Side-chain swaps in a minibinder against a DUF4411 family protein

The target is a bacterial DUF4411 family protein.

Target sequence: MYVLDTNVISNLHKNYYRKRFVSLWEAFDQLVAGGEITSTREAYHELHDGAPGGDTEWAKANERLFTTPDAKEGAFVGKIYSVAHFQANIEKQKLFKGGRNADAFIVARAYAIGGTVVTMERLKPHAVKVPNICDHFKIPYLDLEGFMESEGWEF

Starting binder sequence: HHHHLSENPEELDEELLETFRLFRKYAKNGVKSEAQADELRDIADDFDEYIEEHKDNADEKGKYRIEFMEFLLVIIFGLLEEYKQSQ

Here is the predicted structure of the unmutated complex.
């Protein structure tokens, strides 16, 4: 089971036009139909804060995949932000930059379901992005190439 | 209790940041007593009242504050449920 970061959803729709990448989208849509793809309500909101496009249309058509955080997820988001390094960066982002930050909720969703995070972010020392949170809490994560490798995708 | 949230935007922002820092303690150590749980329930009630009162008339900054309150509410409910199950 894969928990998709917003940037993966956007990247797929921006760079892999459905009419040109038919077999890719057939394989992806099979994963969705098989219950292998999910995300979070917070990721849904973050997508819709941006410009309308194929990704926001897809998210609206598949809104059931973007679940409301349950108590296990909420408690784990609290645990993420109990780490001072992660808390300080999010305070600056949340109040001064606006919008929801889905990062902690994406990781908490993967924790709660025993899933794997998929993100476009790369692990960088001292960063506080999705890979850093996953690495700290030992949550498995993949970039887009790693996701394609995990599914054996060759088109 | 009366509404505790300041009507002054800068004071409210500081109150929200202080509340978020308080959650570090509860998330790290767990909620340990009914008194701590009641504190969280009171905060949640204050946020619910503020959101209901301001959601239709908020400017851009007000919308950010409401979204931050909603974020904090998710954490509060998670902590309270863990406490309930530990009893």
């Amino acid at each position: 089971m894969y928990v998709l970061d917003t940037n993966v959803i956007s990247n797929l729709h921006k760079n892999y036009y459905r009419k040109r990448f038919v077999s890719l989208w057939e394989a992806f849509d099979q994963l969705v139909a098989g219950g292998e793809i999910t995300s979070t309500r917070e990721a849904y909101h973050e997508l819709h804060d941006g410009a309308p496009g194929g990704d926001t249309e897809w998210a609206k058509a598949n809104e059931r995949l973007f679940t409301t955080p349950d108590a296990k997820e909420g408690a784990f988001v609290g645990k993420i932000y109990s780490v001072a390094h992660f808390q300080a960066n999010i305070e600056k982002q949340k109040l001064f930059k606006g919008g929801r930050n889905a990062d902690a909720f994406i990781v908490a969703r993967a924790y709660a379901i025993g899933g794997t995070v998929v993100t476009m972010e790369r692990l960088k020392p001292h960063a506080v992005k999705v890979p850093n949170i996953c690495d700290h809490f030992k949550i498995p994560y993949l970039d887009l190439e790693g996701f394609m490798e995990s599914e054996g995708w060759e088109f | 209790h009366h509404h505790h949230l300041s009507e002054n935007p800068e004071e409210l922002d500081e109150e929200l940041l202080e509340t978020f820092r308080l959650f570090r303690k509860y998330a790290k150590n767990g909620v340990k007593s009914e008194a701590q749980a009641d504190e969280l329930r009171d905060i949640a009630d204050d946020f619910d009242e503020y959101i209901e009162e301001h959601k239709d008339n908020a400017d851009e900054k007000g919308k950010y504050r409401i979204e931050f309150m909603e974020f904090l509410l998710v954490i509060i409910f998670g902590l309270l449920e863990e406490y309930k199950q530990s009893q």

All structures and outcomes here are computed rather than measured, with each effect judged by comparing predicted complexes.

The first candidate changes tyrosine 64 to histidine and glutamate 67 to serine, both in the binder's third helix. The modelled interaction is essentially unchanged. His64 rests against target Gly98 as the tyrosine does, while position 67 trades a glancing contact with target Gly99 and Arg100 for one with Lys94. Little is gained or lost, and the starting design remains the running best.

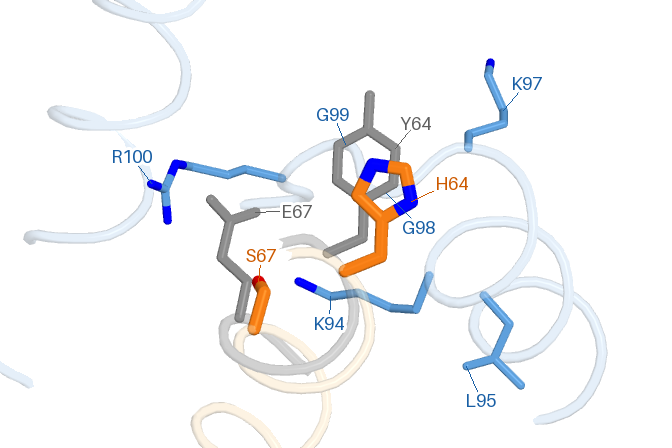
Tyrosine 64 to histidine and glutamate 67 to serine, with old side chains in gray, new ones in orange and target residues, including Lys94, Gly98 and Arg100, in blue. Dashes in these pictures mark polar contacts in a single prediction; the text follows the consensus of the predictions, so the two can differ.

Changing arginine 21 to glutamate in the first helix and phenylalanine 71 to isoleucine in the third gives a poorer predicted binder. The charge reversal replaces a salt bridge to target Glu91 with a hydrogen bond to Gln87. The binder's Phe71 ring lies against target Tyr81, Lys94 and Phe105, whereas the smaller isoleucine reaches only Phe105. Either loss could explain the result, and neither swap is kept.

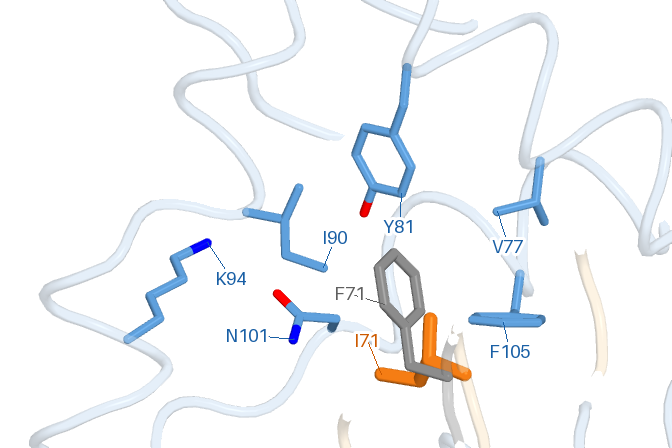
Phenylalanine 71 to isoleucine, near target Tyr81, Lys94 and Phe105.

The next candidate pairs lysine 28 to methionine, in the first helix, with glutamate 82 to aspartate, in the third. The predicted effect is negative. Position 28 only grazes target Ser82 with either side chain, while the shorter aspartate loses most of the contact with target Ala75. Reduced reach may be the cost, though removing the lysine's charge could also matter.

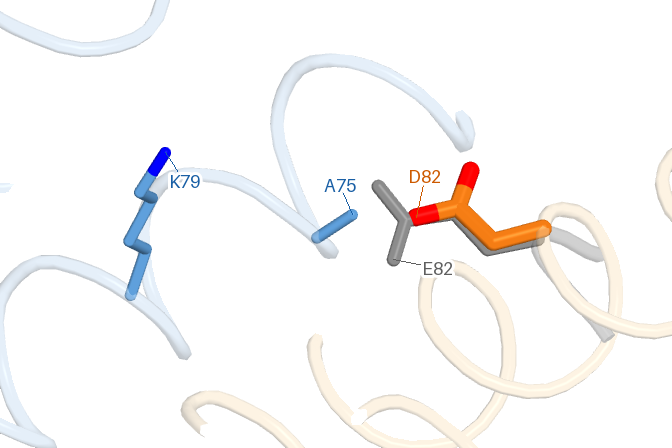
Glutamate 82 to aspartate, beside target Ala75 and Lys79.

Swapping arginine 24 to glutamine in the first helix and glutamate 70 to glutamine in the third leaves predicted binding about the same. Gln24 still meets target Ser82 and Gln87, but gives up the arginine's contact with Ala84 and its hydrogen bond to Gln87. Neutral Gln70 loses the salt bridge to target Arg100. These polar links appear dispensable, perhaps because water competes for them. The running best stands.

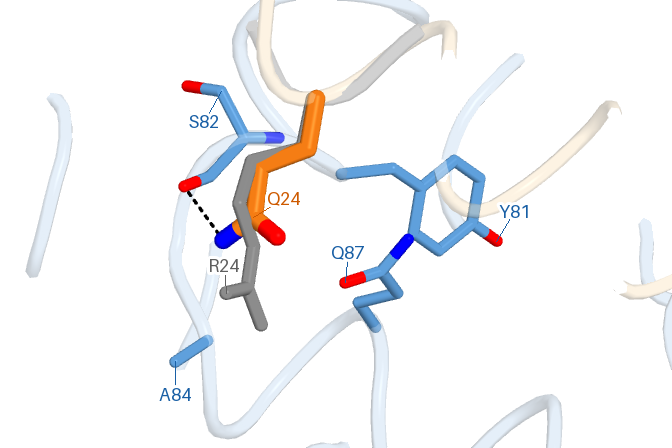
Arginine 24 to glutamine, with target Ser82, Ala84 and Gln87.

Arginine 24 to serine, combined with valine 74 to tryptophan in the third helix, is strongly disfavored by the calculation. Ser24 hydrogen bonds to target Gln87 and the backbone of Tyr81. Trp74 keeps the valine's partners, target Pro69 and Phe105, and adds Arg41 and Thr68. Meanwhile, binder Phe20 loses its backbone hydrogen bond to target Gln87. The bulky indole may shift how the binder sits, though the serine could share the blame. More contacts need not mean a better fit.

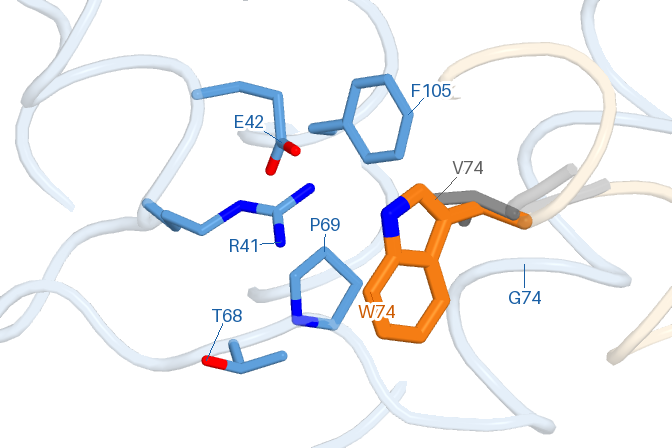
Valine 74 to tryptophan, among target Arg41, Thr68, Pro69 and Phe105.

With phenylalanine 20 to leucine and arginine 21 to glutamate, neighbors in the first helix, the modelled interaction gets much weaker. Phe20 spans target Tyr81, Gln87, Ile90 and Glu91, but leucine retains only Ile90. Glu21 finds no lasting partner, and binder Leu17 slides from target Glu91 and Leu95 to Lys92 and Phe96. This suggests that the helix loses its seating when both the ring and the salt bridge go.

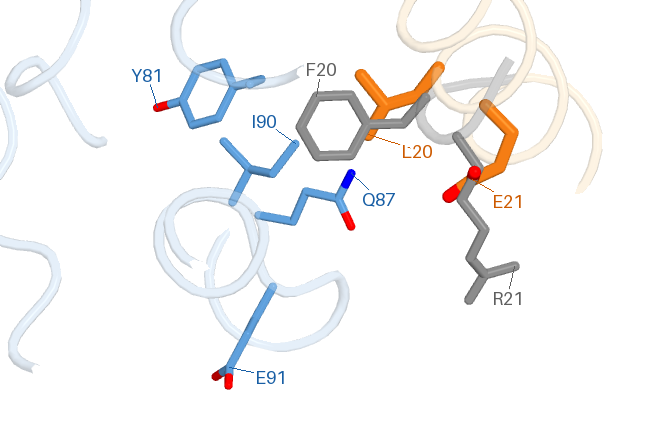
Phenylalanine 20 to leucine and arginine 21 to glutamate, facing target Tyr81, Gln87, Ile90 and Glu91.

A candidate carrying phenylalanine 20 to aspartate and, in the third helix, glutamate 81 to phenylalanine is a far poorer predicted binder. It cannot be placed reliably on the target, so its contacts are unknown. A small, charged group in place of the Phe20 ring is a plausible cause, but the swap at position 81, where glutamate touches target Ala71, may contribute.

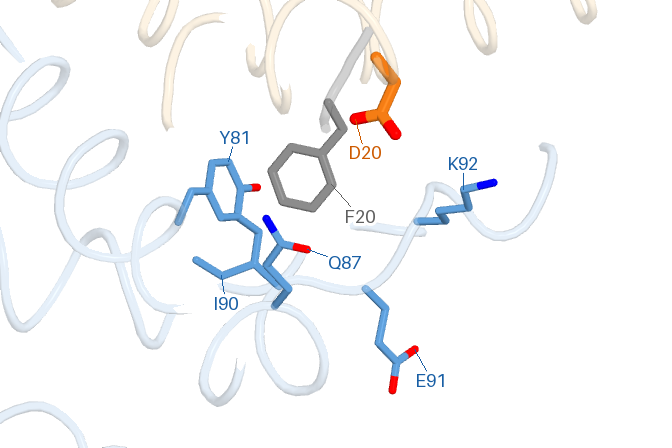
Phenylalanine 20 to aspartate, with target Tyr81, Ile90 and Glu91.

Phenylalanine 77 to asparagine, a single swap in the third helix, has a positive predicted effect. Both side chains merely brush target Ala71, so the contacts do not explain the gain. Asn77 is carried forward in the new running best.

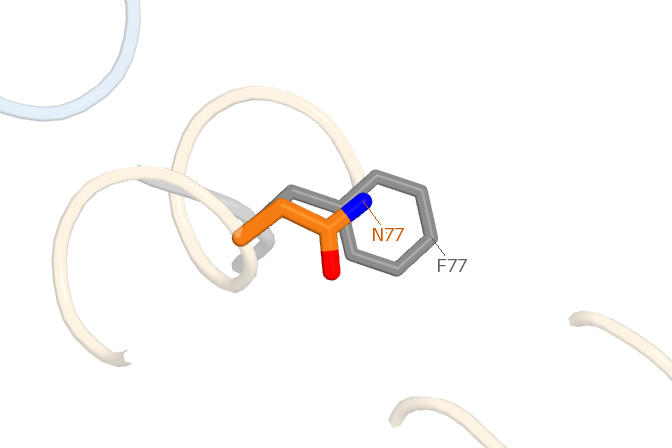
Phenylalanine 77 to asparagine, with no target residue near enough to be drawn.

On this background, leucine 16 to lysine in the first helix and phenylalanine 71 to tyrosine make the modelled interaction far weaker. Lys16 largely gives up the leucine's hydrophobic contact with target Leu95. Tyr71 stays against target Tyr81 and Phe105 and gains a hydrogen bond to Tyr81, but leaves Gly99. Binder Phe20 also parts from target Gln87, and binder Ile75 from target Gly78. Making room for the hydroxyl may disturb nearby packing, or the new charge may sit badly beside target Leu95.

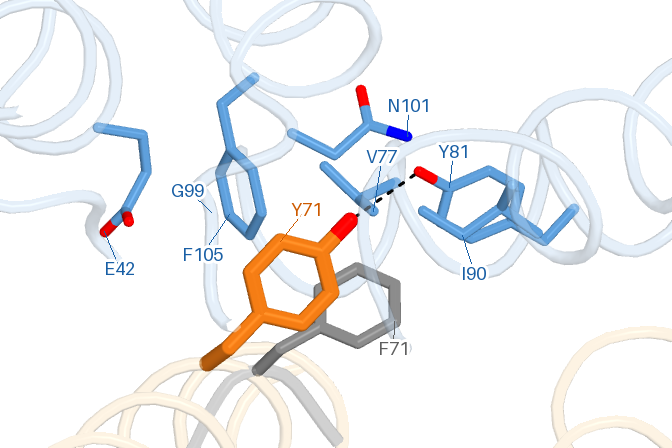
Phenylalanine 71 to tyrosine, near target Tyr81, Gly99 and Phe105.

Alanine 27 to serine in the first helix, together with valine 74 to isoleucine, is favored by the calculation. Ser27 stays close to target Gly78, hydrogen bonds to its backbone and adds a backbone hydrogen bond with Lys79. Ile74 covers target Pro69 and Phe105 as valine does, with one more carbon, and binder Tyr64 now reaches target Lys97. Both swaps plausibly refine an existing fit, though their shares cannot be separated. Both enter the running best.

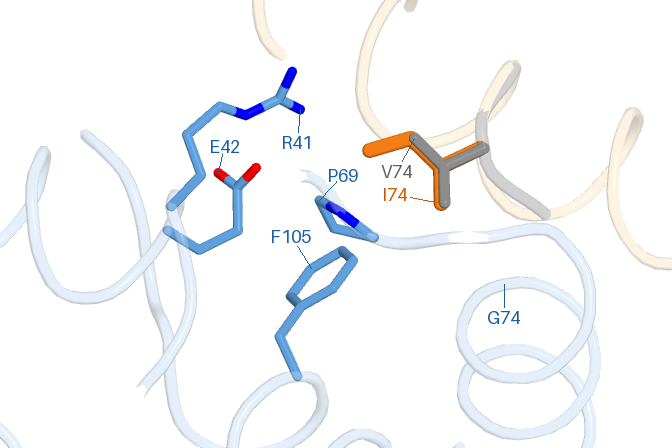
Valine 74 to isoleucine, beside target Pro69 and Phe105.

Changing leucine 17 to isoleucine and phenylalanine 23 to leucine, both in the first helix, yields a better predicted binder. Ile17 keeps target Glu91 and Leu95 as partners, and position 23 has no persistent contact before or after. The differences lie elsewhere: binder Arg24 settles against target Tyr81 and Gln87, and binder Phe68 against target Glu91. In exchange, binder Phe20 lets go of target Gln87, and the salt bridge from binder Arg21 disappears. A subtle repositioning of the helix may be responsible. This candidate becomes the running best.

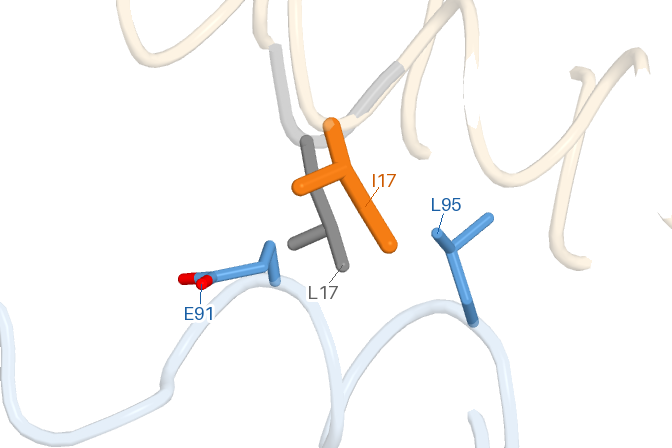
Leucine 17 to isoleucine, with target Glu91 and Leu95.

For glycine 78 to tyrosine and glutamate 82 to methionine, both in the binder's third helix, the predicted effect is strongly negative. No trustworthy arrangement of the complex emerges. In the running best, the glycine skims target Ala71, Gly74 and Ala75, and the glutamate rests on Ala75. The two helices may pass too closely there to admit a tyrosine, although the methionine is not tested alone.

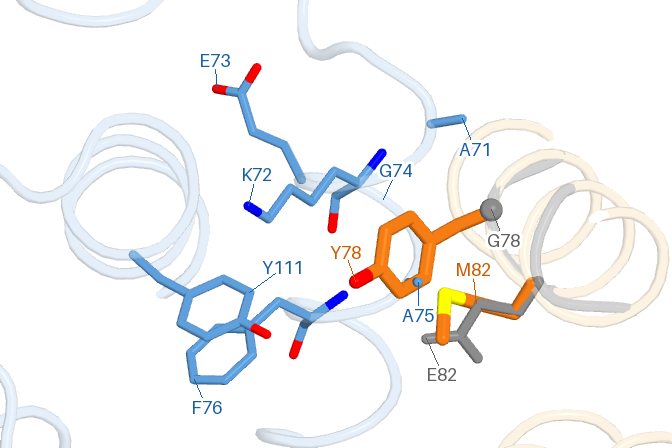
Glycine 78 to tyrosine and glutamate 82 to methionine, laid onto the earlier design's pose near target Ala71, Gly74 and Ala75.

Phenylalanine 20 to glutamate with glutamate 82 to isoleucine is heavily disfavored by the calculation. Ile82 preserves the contact with target Ala75. Glu20, however, abandons target Tyr81, Ile90 and Glu91 for a salt bridge with Lys92, and binder Ile17 and Phe68 also lose target Glu91. New hydrogen bonds from binder Arg24 and Ser27 do not appear to compensate. Each candidate lacking Phe20 has fared much worse, which points to the ring's importance, although each carries a second swap.

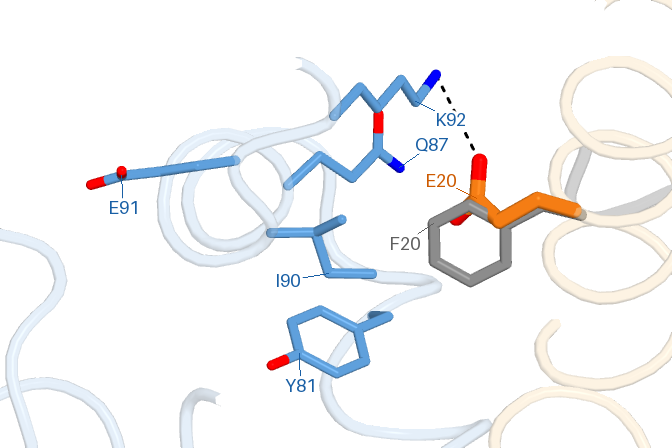
Phenylalanine 20 to glutamate, among target Tyr81, Ile90, Glu91 and Lys92.

After swapping arginine 24 to glutamate and, in the third helix, isoleucine 75 to valine, the modelled interaction gets weaker. Glu24 touches target Ser82 and hydrogen bonds to Gln87 but no longer lies against Tyr81, while Val75 keeps target Val77 and Gly78. Among other shifts, binder Ile17 and Phe20 both lose target Glu91. Repulsion between that residue and the new glutamate is one possible cause, and looser packing by valine is another.

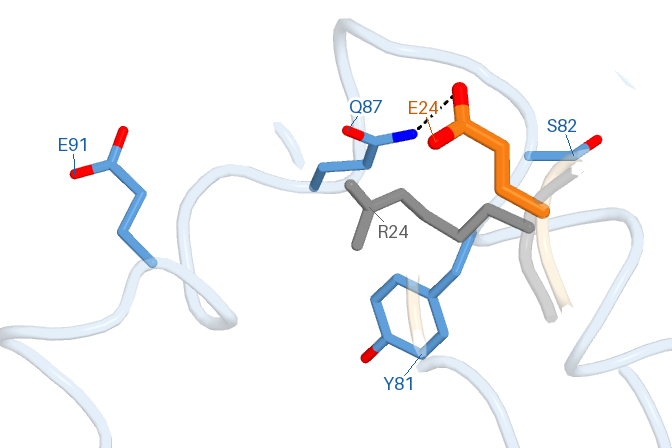
Arginine 24 to glutamate, near target Tyr81, Ser82, Gln87 and Glu91.

Serine 27 to proline, on its own, makes a much poorer predicted binder. Proline touches target Gly78, as serine does, and also Lys79. Binder Arg21 regains its salt bridge, while binder Arg24 loses target Ser82. These modest changes hardly account for so large an effect. More likely, proline distorts the first helix, since it lacks the amide hydrogen that helical hydrogen bonding requires.

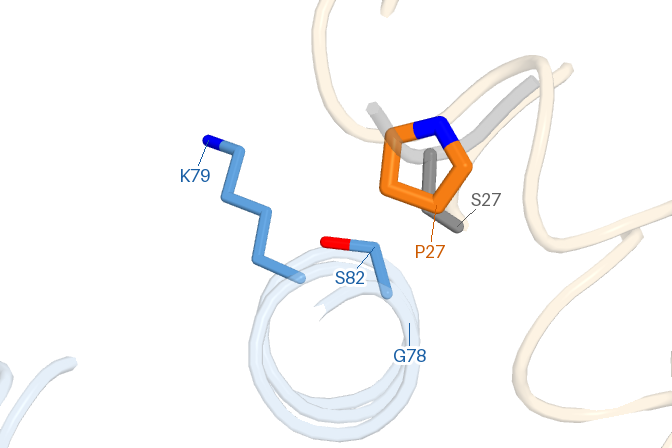
Serine 27 to proline, beside target Gly78, Lys79 and Ser82.

Glutamate 81 to tyrosine is neither favored nor disfavored to any clear degree by the calculation. Either binder side chain leans on target Ala71, whose small methyl group probably offers a ring little extra surface. The running best keeps its glutamate.

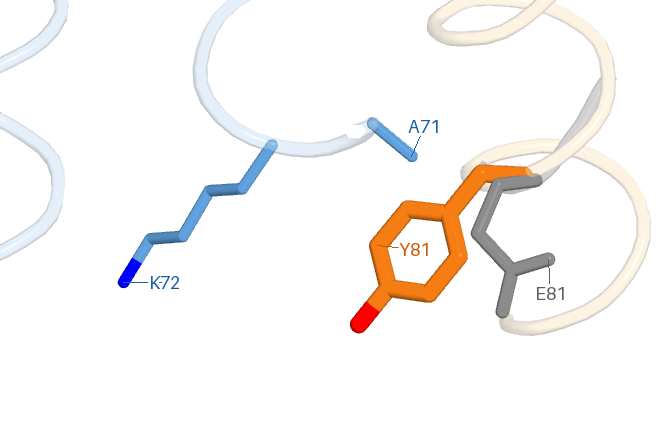
Glutamate 81 to tyrosine, with target Ala71 and Lys72.

The best design overall combines leucine 17 to isoleucine, phenylalanine 23 to leucine, alanine 27 to serine, valine 74 to isoleucine and phenylalanine 77 to asparagine. It is a far better predicted binder than the starting design, and its interface is modelled with confidence.

Final binder sequence: HHHHLSENPEELDEELIETFRLLRKYSKNGVKSEAQADELRDIADDFDEYIEEHKDNADEKGKYRIEFMEFLLIIINGLLEEYKQSQ

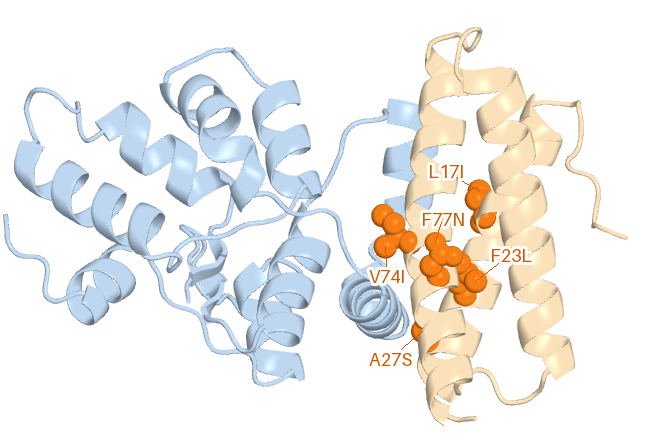
The whole final complex, with the target in pale blue, the binder in pale orange and the side chains that differ from the start as orange spheres.

For this target, the predictions favor a largely hydrophobic face built from the binder's first and third helices. At its center, they favor phenylalanine at position 20, against target Tyr81, Ile90 and Glu91, and at position 71, against target Tyr81, Lys94 and Phe105, although the evidence for both comes from paired swaps. Binder Ile17, Tyr64 and Phe68 gather around target Leu95. Medium-sized aliphatic side chains suit position 74, over target Pro69 and Phe105, and position 75, over target Val77 and Gly78. Small residues appear best where the chains approach closely, as with binder Ser27 and Gly78, and asparagine is preferred to phenylalanine at binder position 77.

The calculation is more tolerant elsewhere on the binder, accepting histidine at 64, serine at 67, glutamine at 24 and 70, and tyrosine at 81. It argues against proline at 27 and, less directly, against acidic residues at 20, 21 and 24, lysine at 16, a shorter acid at 82 and bulky rings at 74 and 78. Overall, the predictions favor keeping the aromatic center intact and making modest adjustments around it.